Client: My target is the UPF0235 protein UW94_C0013G0018 from the Parcubacteria group: MKIIVHVKPRSSQAKVEQISDEEYKVWVRAVPEKGRANEEMQQLLADYFQIKRSAVRLVIGKTAREKLVEIIGK

My starting antibody Fv is: VH: EVQLVQSGAEVKKPGESLKISCKGSGYTFTSYVLAWVRQMPGKGLEWMGMINPPDSGTRYSPSFQGQVTISADKSITTAYLQWSSLKASDTAMYYCARYGDDEVDTIAYWGQGTLVTVSS VL: DIVMTQTPLSSPVTLGQPASISCRSSQSLLGDGVFNQLSWLQQRPGQPPRLLIYKASNRFSGVPDRFSGSGAGTDFTLKISRVEAEDVGVYYCMQSDVFPHTFGGGTKVEIK

Backbone model:
């Protein structure tokens, strides 16, 4: 399964919200440095989909506004 | 070395179907996103859409949604672009292109192109 | 969609002289990080495009250092410090910040 993720770093919340069938917004507490925001995003999505973190793969958009994320096994 | 080898030129009539191919080699096919790009004669580049080969997940430009189908067969490391009913306005060069890794987060490698000519 | 506008449309240049190409985006390409999601491509006559510059200023592998990129936000520039005969072709900017990814209209570099 492949989704578009809008990541909001430096948030007071750690939260996942589904916007549409294939679009999600993810608020992370981490700063967007040294991959920390992306790592937290991956963990929050893993918890949301009840899968292991390694099944959440950032495909494109490491620093882009819209990220393409693969949910492996879905 | 990364190579994207496309199927040969096509001459078709309006209303005919077509499926062109792009075979990737020199890299792990399932680790990278592949896109299709159109170039109409004498014109610029147009991003058509992309595919993630492990799950065959696709994303289309709105201009091409419902107009073409992008697919892949990971067992032979090949991506496809297909039309169910060609139009004269589909005459163009079609490139497959591979995105880079996390650092090179854009289209990084290009196939040689497939010229599609659609004329009555 | 993000509109990418290139100027000039054509850039005739004397061999060994510099060339400069401008690209403007309809919105900032800074994304949610510190990197601008802007690339430059070269298409020589009769050839597929190739990547020159990514993240506004980073040269891709195998690209000569006479090619340099600069700019941020909505305004970007590609420079060729000394144009060689092999640099003839069409240059495109491309954004990879939001879907769909989009290209500029192209700038033709030619020898006069």
């Amino acid at each position: 399964m492949k989704i578009i993720v809008h990541v909001k770093p430096r948030s007071s919340q750690a939260k996942v919200e589904q916007i549409s069938d294939e679009e999600y917004k993810v608020w992370v507490r981490a700063v967007p440095e040294k991959g920390r925001a992306n790592e937290e995003m991956q963990q929050l999505l893993a918890d949301y989909f009840q899968i292991k973190r390694s099944a959440v793969r950032l495909v494109i958009g490491k620093t882009a506004r819209e990220k393409l994320v693969e949910i492996i096994g879905k | 070395e990364v190579q994207l080898v496309q199927s040969g030129a096509e001459v078709k009539k309006p209303g005919e179907s077509l499926k062109i191919s792009c075979k990737g080699s020199g890299y792990t096919f399932t680790s990278y996103v592949l896109a299709w790009v159109r170039q109409m004669p004498g014109k610029g580049l147009e991003w058509m859409g992309m595919i993630n080969p492990p799950d065959s997940g696709t994303r289309y430009s709105p201009s091409f949604q419902g107009q073409v189908t992008i697919s892949a067969d990971k067992s032979i490391t090949t991506a496809y672009l297909q039309w169910s009913s060609l139009k004269a306005s589909d005459t163009a060069m079609y490139y497959c292109a591979r995105y880079g890794d996390d650092e090179v987060d854009t289209i990084a490698y290009w196939g040689q192109g497939t010229l599609v000519t659609v004329s009555s | 969609d993000i509109v990418m506008t290139q100027t000039p449309l054509s850039s005739p240049v004397t061999l060994g002289q510099p060339a400069s190409i401008s690209c403007r985006s309809s919105q900032s390409l800074l994304g949610d990080g510190v990197f601008n999601q802007l690339s430059w491509l070269q298409q020589r006559p009769g050839q597929p495009p190739r990547l020159l510059i990514y993240k506004a200023s980073n040269r891709f592998s195998g690209v000569p250092d006479r090619f340099s990129g600069s700019g941020a936000g909505t305004d970007f520039t590609l420079k060729i410090s000394r144009v060689e005969a092999e640099d003839v072709g069409v240059y495109y900017c491309m954004q990879s910040d939001v879907f769909p990814h989009t290209f500029g209209g192209g700038t033709k570099v030619e020898i006069k």

Where do they meet?

Consultant: Mainly along target residues Ile60 to Leu68, where a loop from Gly61 to Arg65 links two strands. VH covers Ile60, the start of that loop, and Lys2 and Ile4 on another strand, while VL meets Thr63 onward. All structures and binding effects here come from computation rather than measurement. Numbering is sequential along each chain; antibody residues carry VH or VL, and unprefixed ones are the target's.

Client: With that as the baseline, what does VH N52R do?

Consultant: Predicted affinity falls. VH Asn52, in CDR-H2, rests against Lys2, and the arginine variant cannot be placed reliably. Putting a positive charge beside that lysine is a plausible cause.

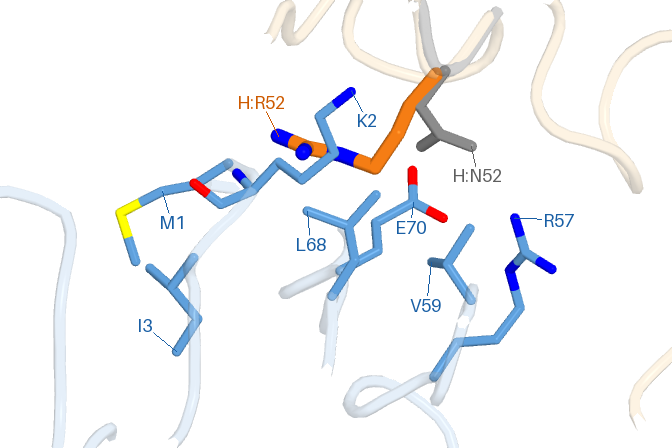
VH N52R is overlaid on the earlier pose near Lys2, Arg57 and Val59, with the old side chain gray, the new one orange and target residues blue. Only one of the repeated predictions is pictured each time, with dashes for its possible hydrogen bonds; the text counts only contacts that most of the models share.

Client: And VH Y99W?

Consultant: It ranks lower. VH Tyr99, in CDR-H3, lies against Ile60. Tryptophan may be too bulky there, but without a dependable pose that remains an inference.

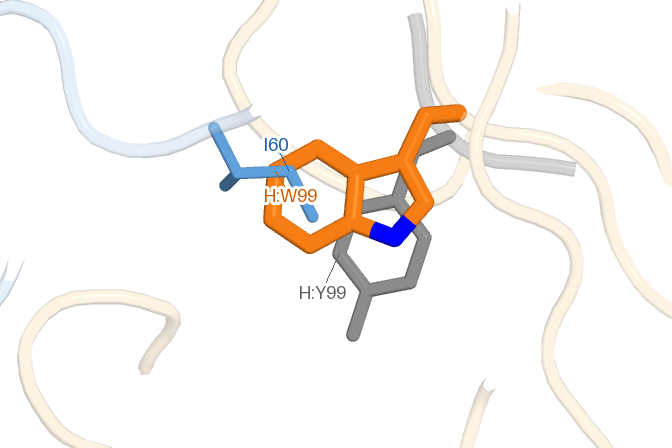
VH Y99W is overlaid on the earlier pose beside Ile60.

Client: What about VL G31Y?

Consultant: Predicted affinity rises, and this becomes the baseline. VL Gly31, in CDR-L1, only grazes Thr63, Ala64 and Arg65. Tyrosine settles against them and reaches Val7 and Pro9, apparently filling space that glycine leaves empty. The VL Leu30 backbone gains a hydrogen bond to Arg65 and VL Lys55 meets Thr63, although VL Asp32 loses its backbone bond with Thr63 and its salt bridge to Lys67.

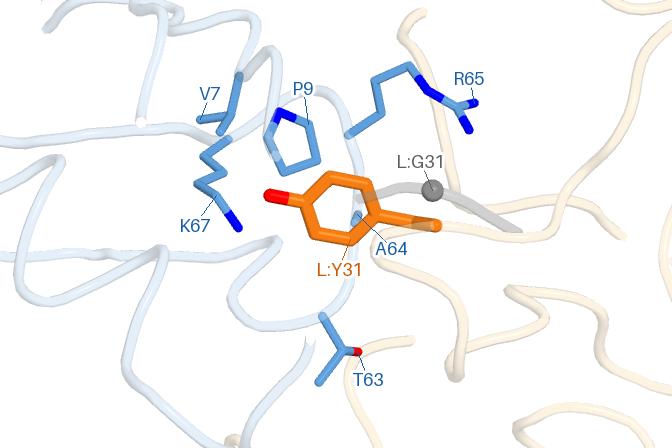
VL G31Y is shown among Val7, Pro9 and Thr63 to Arg65, with the old binder overlaid on the new pose.

Client: How does VL Y31R compare?

Consultant: It ranks far lower and has no trustworthy pose. Arginine probably cannot reproduce the ring's packing, and it would bring positive charge close to Arg65 and Lys67.

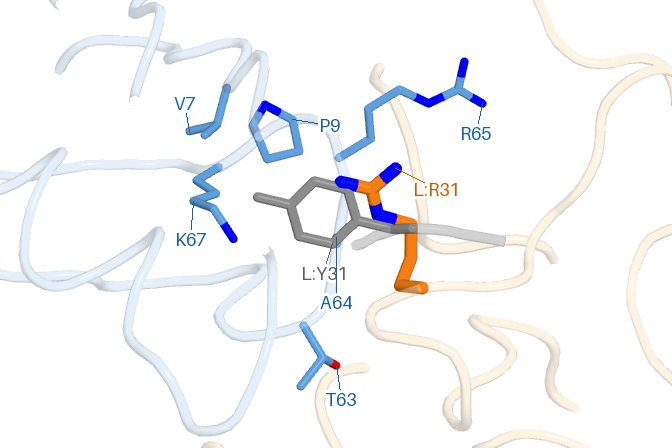
VL Y31R is shown with Val7, Pro9, Arg65 and Lys67.

Client: What happens with VL F35H/Q37D?

Consultant: The predicted effect is strongly negative. In the baseline's CDR-L1, VL Phe35 leans on Thr63, while VL Gln37 hydrogen-bonds to Thr63 and touches Ala64. Histidine is less hydrophobic than phenylalanine, and aspartate is shorter than glutamine and charged. Either could disturb this patch, but the variant's placement is uncertain and the swaps cannot be separated.

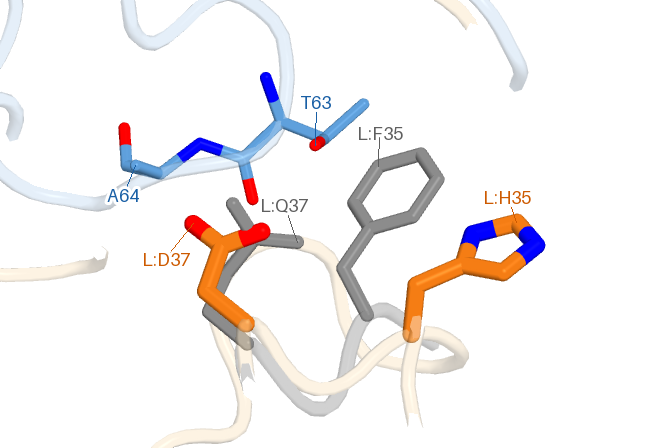
VL F35H/Q37D is overlaid on the earlier pose beside Thr63 and Ala64.

Client: And VL Q37F alone?

Consultant: By the model, it is much less likely to bind. No reliable pose emerges. Phenylalanine cannot make glutamine's hydrogen bond to Thr63, and its ring may crowd the target loop.

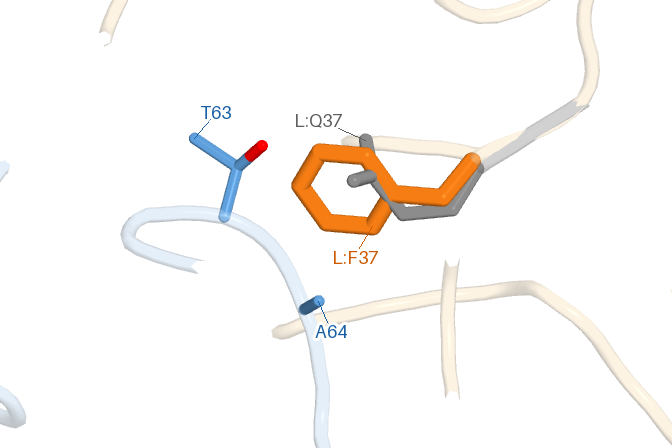
VL Q37F is overlaid on the earlier pose next to Thr63 and Ala64.

Client: What does the trial of VH N52Y/R59F show?

Consultant: Predicted affinity rises sharply, and both CDR-H2 swaps join the baseline. VH Tyr52 keeps asparagine's contact with Lys2, extends to Val59 and hydrogen-bonds to Arg57. VH Phe59 sits on Ile4 as arginine does, though it gives up a salt bridge to Glu23. Aromatic rings seem to suit these hydrophobic strand residues, but the credit belongs to the pair.

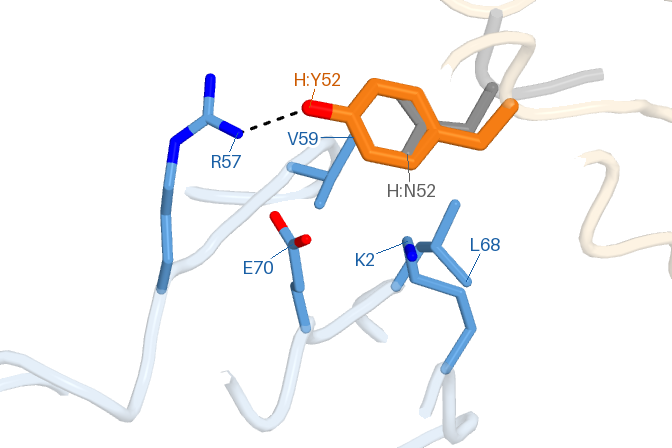
VH N52Y is shown with Lys2, Arg57 and Val59.

Client: How about VH D102E with VL D32S?

Consultant: The pair underperforms in silico. In CDR-H3, VH Glu102 retains aspartate's packing and salt bridge with Lys62. VL Ser32 still touches Pro32 and adds a backbone hydrogen bond to Arg10, while VL Val34 picks up Glu33. These contacts do not explain the decline.

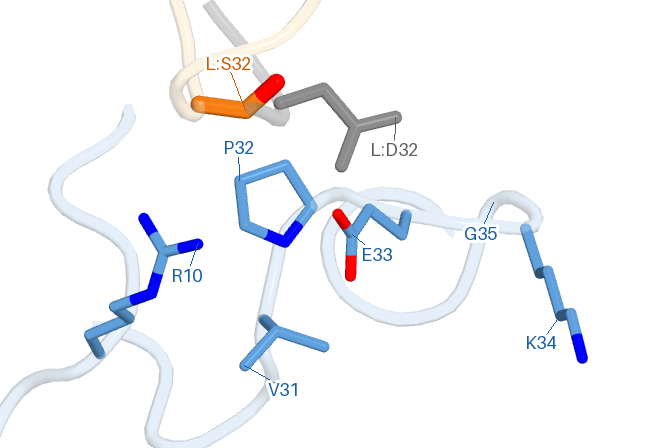
VL D32S is shown with Arg10, Pro32 and Glu33.

Client: And VL Y31H/F99L?

Consultant: Predicted affinity falls steeply. VL His31 still meets Thr63 and Ala64 but lacks tyrosine's contact with Arg65 and the hydrogen bond to Asn38 seen in this baseline. In CDR-L3, VL Leu99 keeps Ile4 and the backbone bond to Glu66, yet loses phenylalanine's packing against Ile60, Glu66 and Lys67. The VH Asp102 salt bridge to Lys62 and the VL Leu30 bond to Arg65 also go. Smaller side chains probably cover too little surface, though each swap's share is unknown.

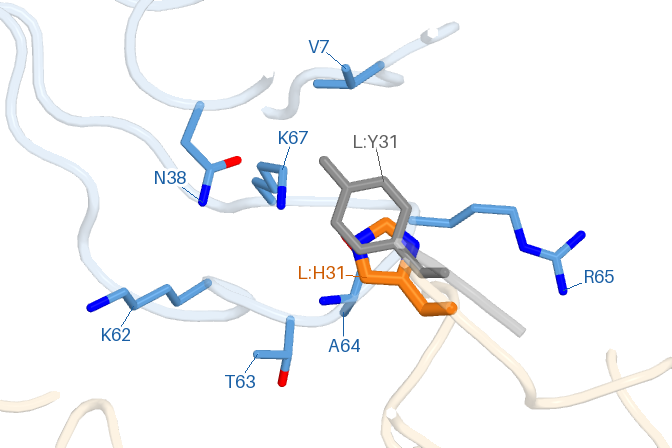
VL Y31H is shown with Asn38, Thr63, Ala64 and Arg65.

Client: What comes of VH D105Q with VL D97N?

Consultant: That variant ranks far lower. VH Asp105, in CDR-H3, hydrogen-bonds to the backbone of Gly61, Lys62 and Thr63, and to the Thr63 side chain; glutamine drops the Thr63 bonds. In CDR-L3, VL Asn97 preserves aspartate's bonds to the target backbone but loses the salt bridge and packing with Arg65. The VL Ser28 and VL Leu30 backbones release Arg65 too.

New hydrogen bonds link VL Gln27 to Arg65, VL Tyr31 to Lys67 and VL Gln37 to the Thr63 backbone, but they apparently cannot offset removing both negative charges beside a basic loop.

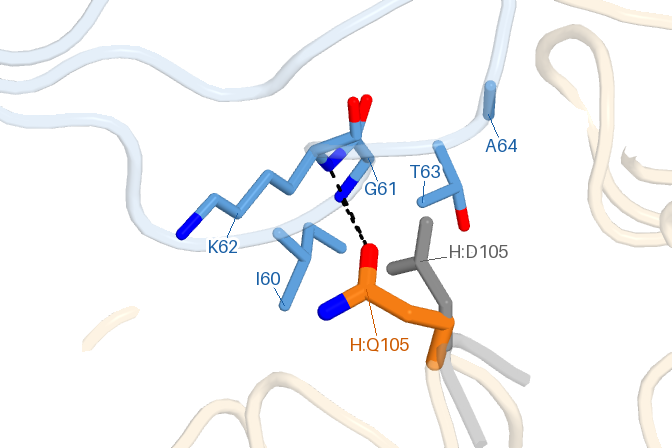
VH D105Q is shown against Ile60 through Ala64.

Client: What about VL K55S?

Consultant: Predicted affinity is about the same, so the baseline stays. VL Lys55, in CDR-L2, touches Thr63, whereas serine makes no lasting contact. That interaction seems to contribute little.

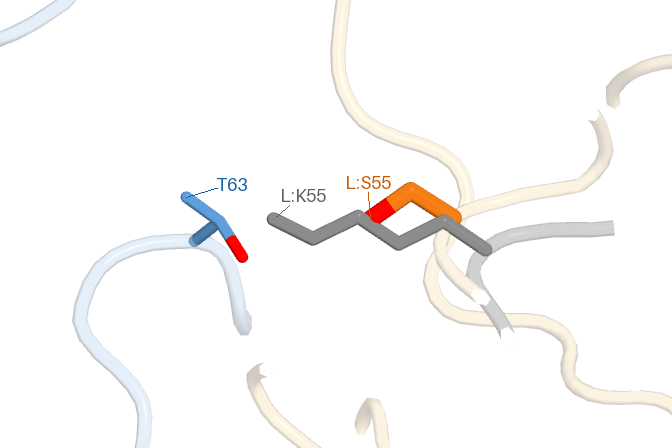
VL K55S is shown beside Thr63.

Client: And VL S28Y?

Consultant: The predicted effect is negative. This CDR-L1 position bonds to Arg65 through its backbone with either residue, and the ring adds no contact. Nearby, VL Tyr31 trades Ala64 for Pro32 and VL Leu30 loses its bond to Arg65, suggesting that the extra bulk shifts CDR-L1.

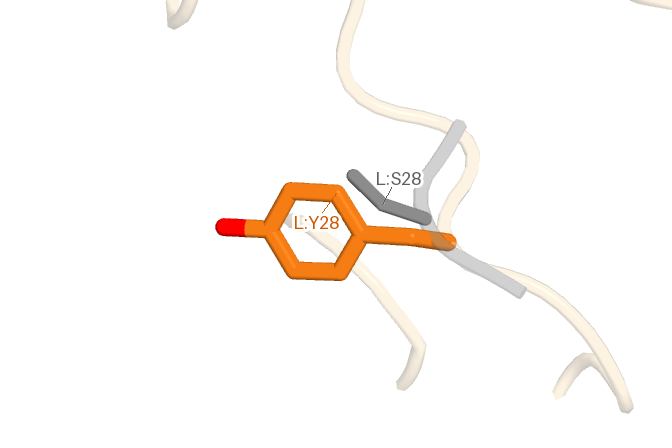
VL S28Y is shown with no target residue near enough to draw.

Client: How does VH G57W fare?

Consultant: It outperforms the baseline in silico and is carried forward. VH Gly57, in CDR-H2, scarcely reaches Lys2. Tryptophan spreads across Lys2, Ile4, Glu22 and Leu68 and hydrogen-bonds to Glu22. A broad ring with an NH donor plausibly suits this mix of nonpolar surface and acid, even though VH Met50 loses touch with Leu68.

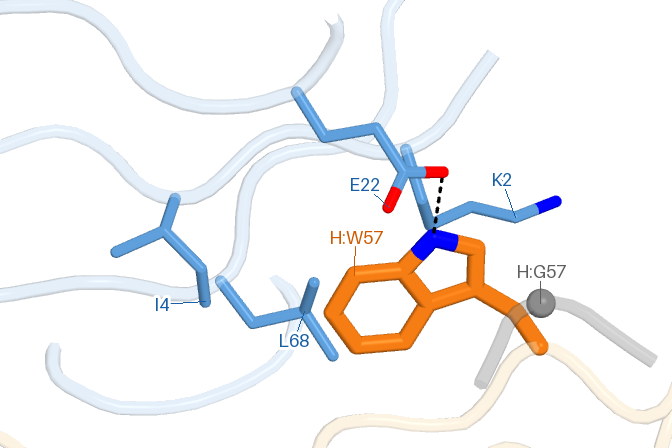
VH G57W is shown with Lys2, Ile4, Glu22 and Leu68.

Client: What does VH Y52R/D105L do?

Consultant: It makes binding much less likely, by the model. VH Arg52 keeps Val59 but loses Lys2 and the hydrogen bond to Arg57. VH Leu105 still touches Gly61, but its side chain cannot form aspartate's hydrogen bonds to the loop. VH Trp57 also parts from Glu22, and VH Met50 from Ile60, while VH Asp55 gains packing with Lys2 and VL Gln37 a bond to the Thr63 backbone. Both swaps look costly, though this trial isolates neither.

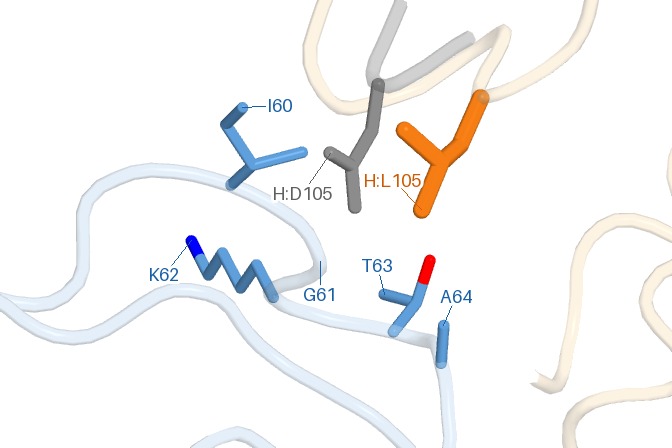
VH D105L is shown against Ile60 through Ala64.

Client: And VL Q37Y?

Consultant: It underperforms in silico by a wide margin. Tyrosine keeps glutamine's contacts with Thr63 and Ala64 and adds a bond to the Thr63 backbone, while VL Tyr31 and VL Gly33 gain contacts with Pro32. However, VH Asp105 loses its bonds to Thr63, and VH Met50 leaves Ile60. Together with the phenylalanine result, this suggests that a ring here crowds the site even when it can hydrogen-bond.

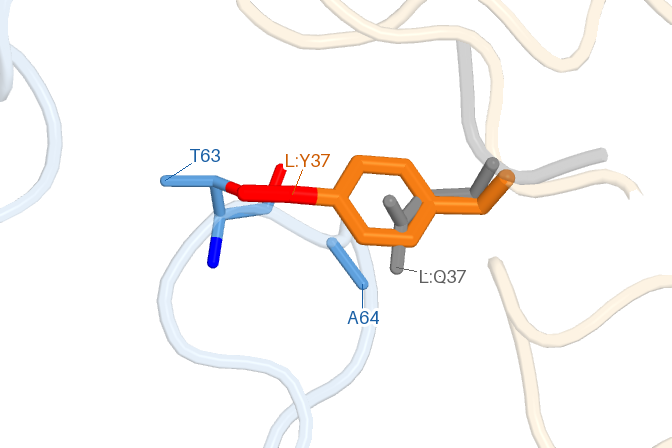
VL Q37Y is shown with Thr63 and Ala64.

Client: What about VL D97K?

Consultant: Predicted affinity falls a long way. Lysine keeps the backbone pairing with Arg65 and Glu66, but replaces the salt bridge to Arg65 with a neighboring positive charge, so repulsion is the likely cause. The backbone bonds from VL Ser28 and VL Leu30 to Arg65 vanish, as does the VH Asp102 salt bridge to Lys62.

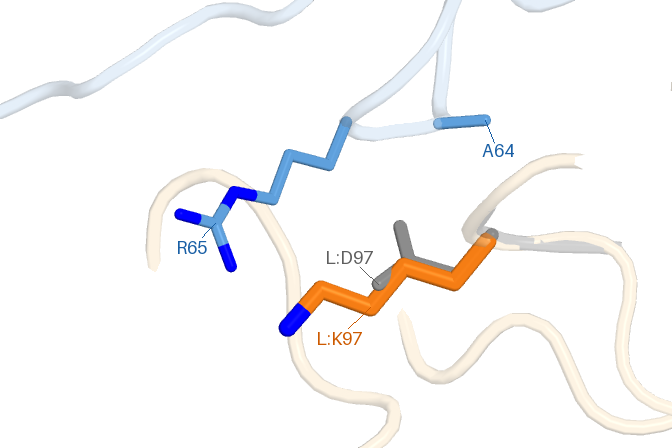
VL D97K is shown with Ala64 and Arg65.

Client: Which design ranks highest overall?

Consultant: The one carrying VH N52Y/G57W/R59F and VL G31Y, which has a confidently predicted interface and ranks far above the start: VH: EVQLVQSGAEVKKPGESLKISCKGSGYTFTSYVLAWVRQMPGKGLEWMGMIYPPDSWTFYSPSFQGQVTISADKSITTAYLQWSSLKASDTAMYYCARYGDDEVDTIAYWGQGTLVTVSS VL: DIVMTQTPLSSPVTLGQPASISCRSSQSLLYDGVFNQLSWLQQRPGQPPRLLIYKASNRFSGVPDRFSGSGAGTDFTLKISRVEAEDVGVYYCMQSDVFPHTFGGGTKVEIK

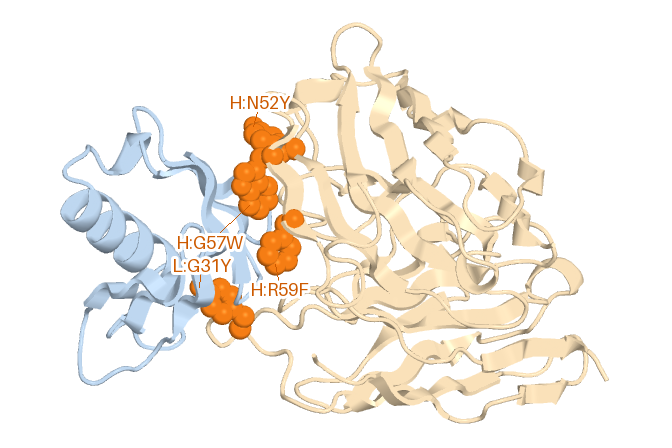
The whole complex shows the target in pale blue and the binder in pale orange, with side chains that differ from the start as orange spheres.

Client: So what does this target want from a binder?

Consultant: The predictions favor aromatic coverage around a closely fitted polar center. That means VL Tyr31 over Thr63 to Arg65, VH Trp57 over Ile4 and Leu68, and, judged as a pair, VH Tyr52 and VH Phe59 on the strands. VH Tyr99 and VL Phe99 cover Ile60.

At the basic loop, they favor VH Asp105 bonding to the backbone, VL Asp97 pairing with Arg65 and a slim VL Gln37 at Thr63, although the evidence for VH Asp105 and VL Phe99 comes from paired swaps. They argue against positive charge at VH 52, VL 31 and VL 97, and against extra bulk at VL 37, VL 28 and VH 99. A ring appears to help where it reaches uncovered surface and leaves the aspartates' hold on that loop, from VH 105 and VL 97, intact.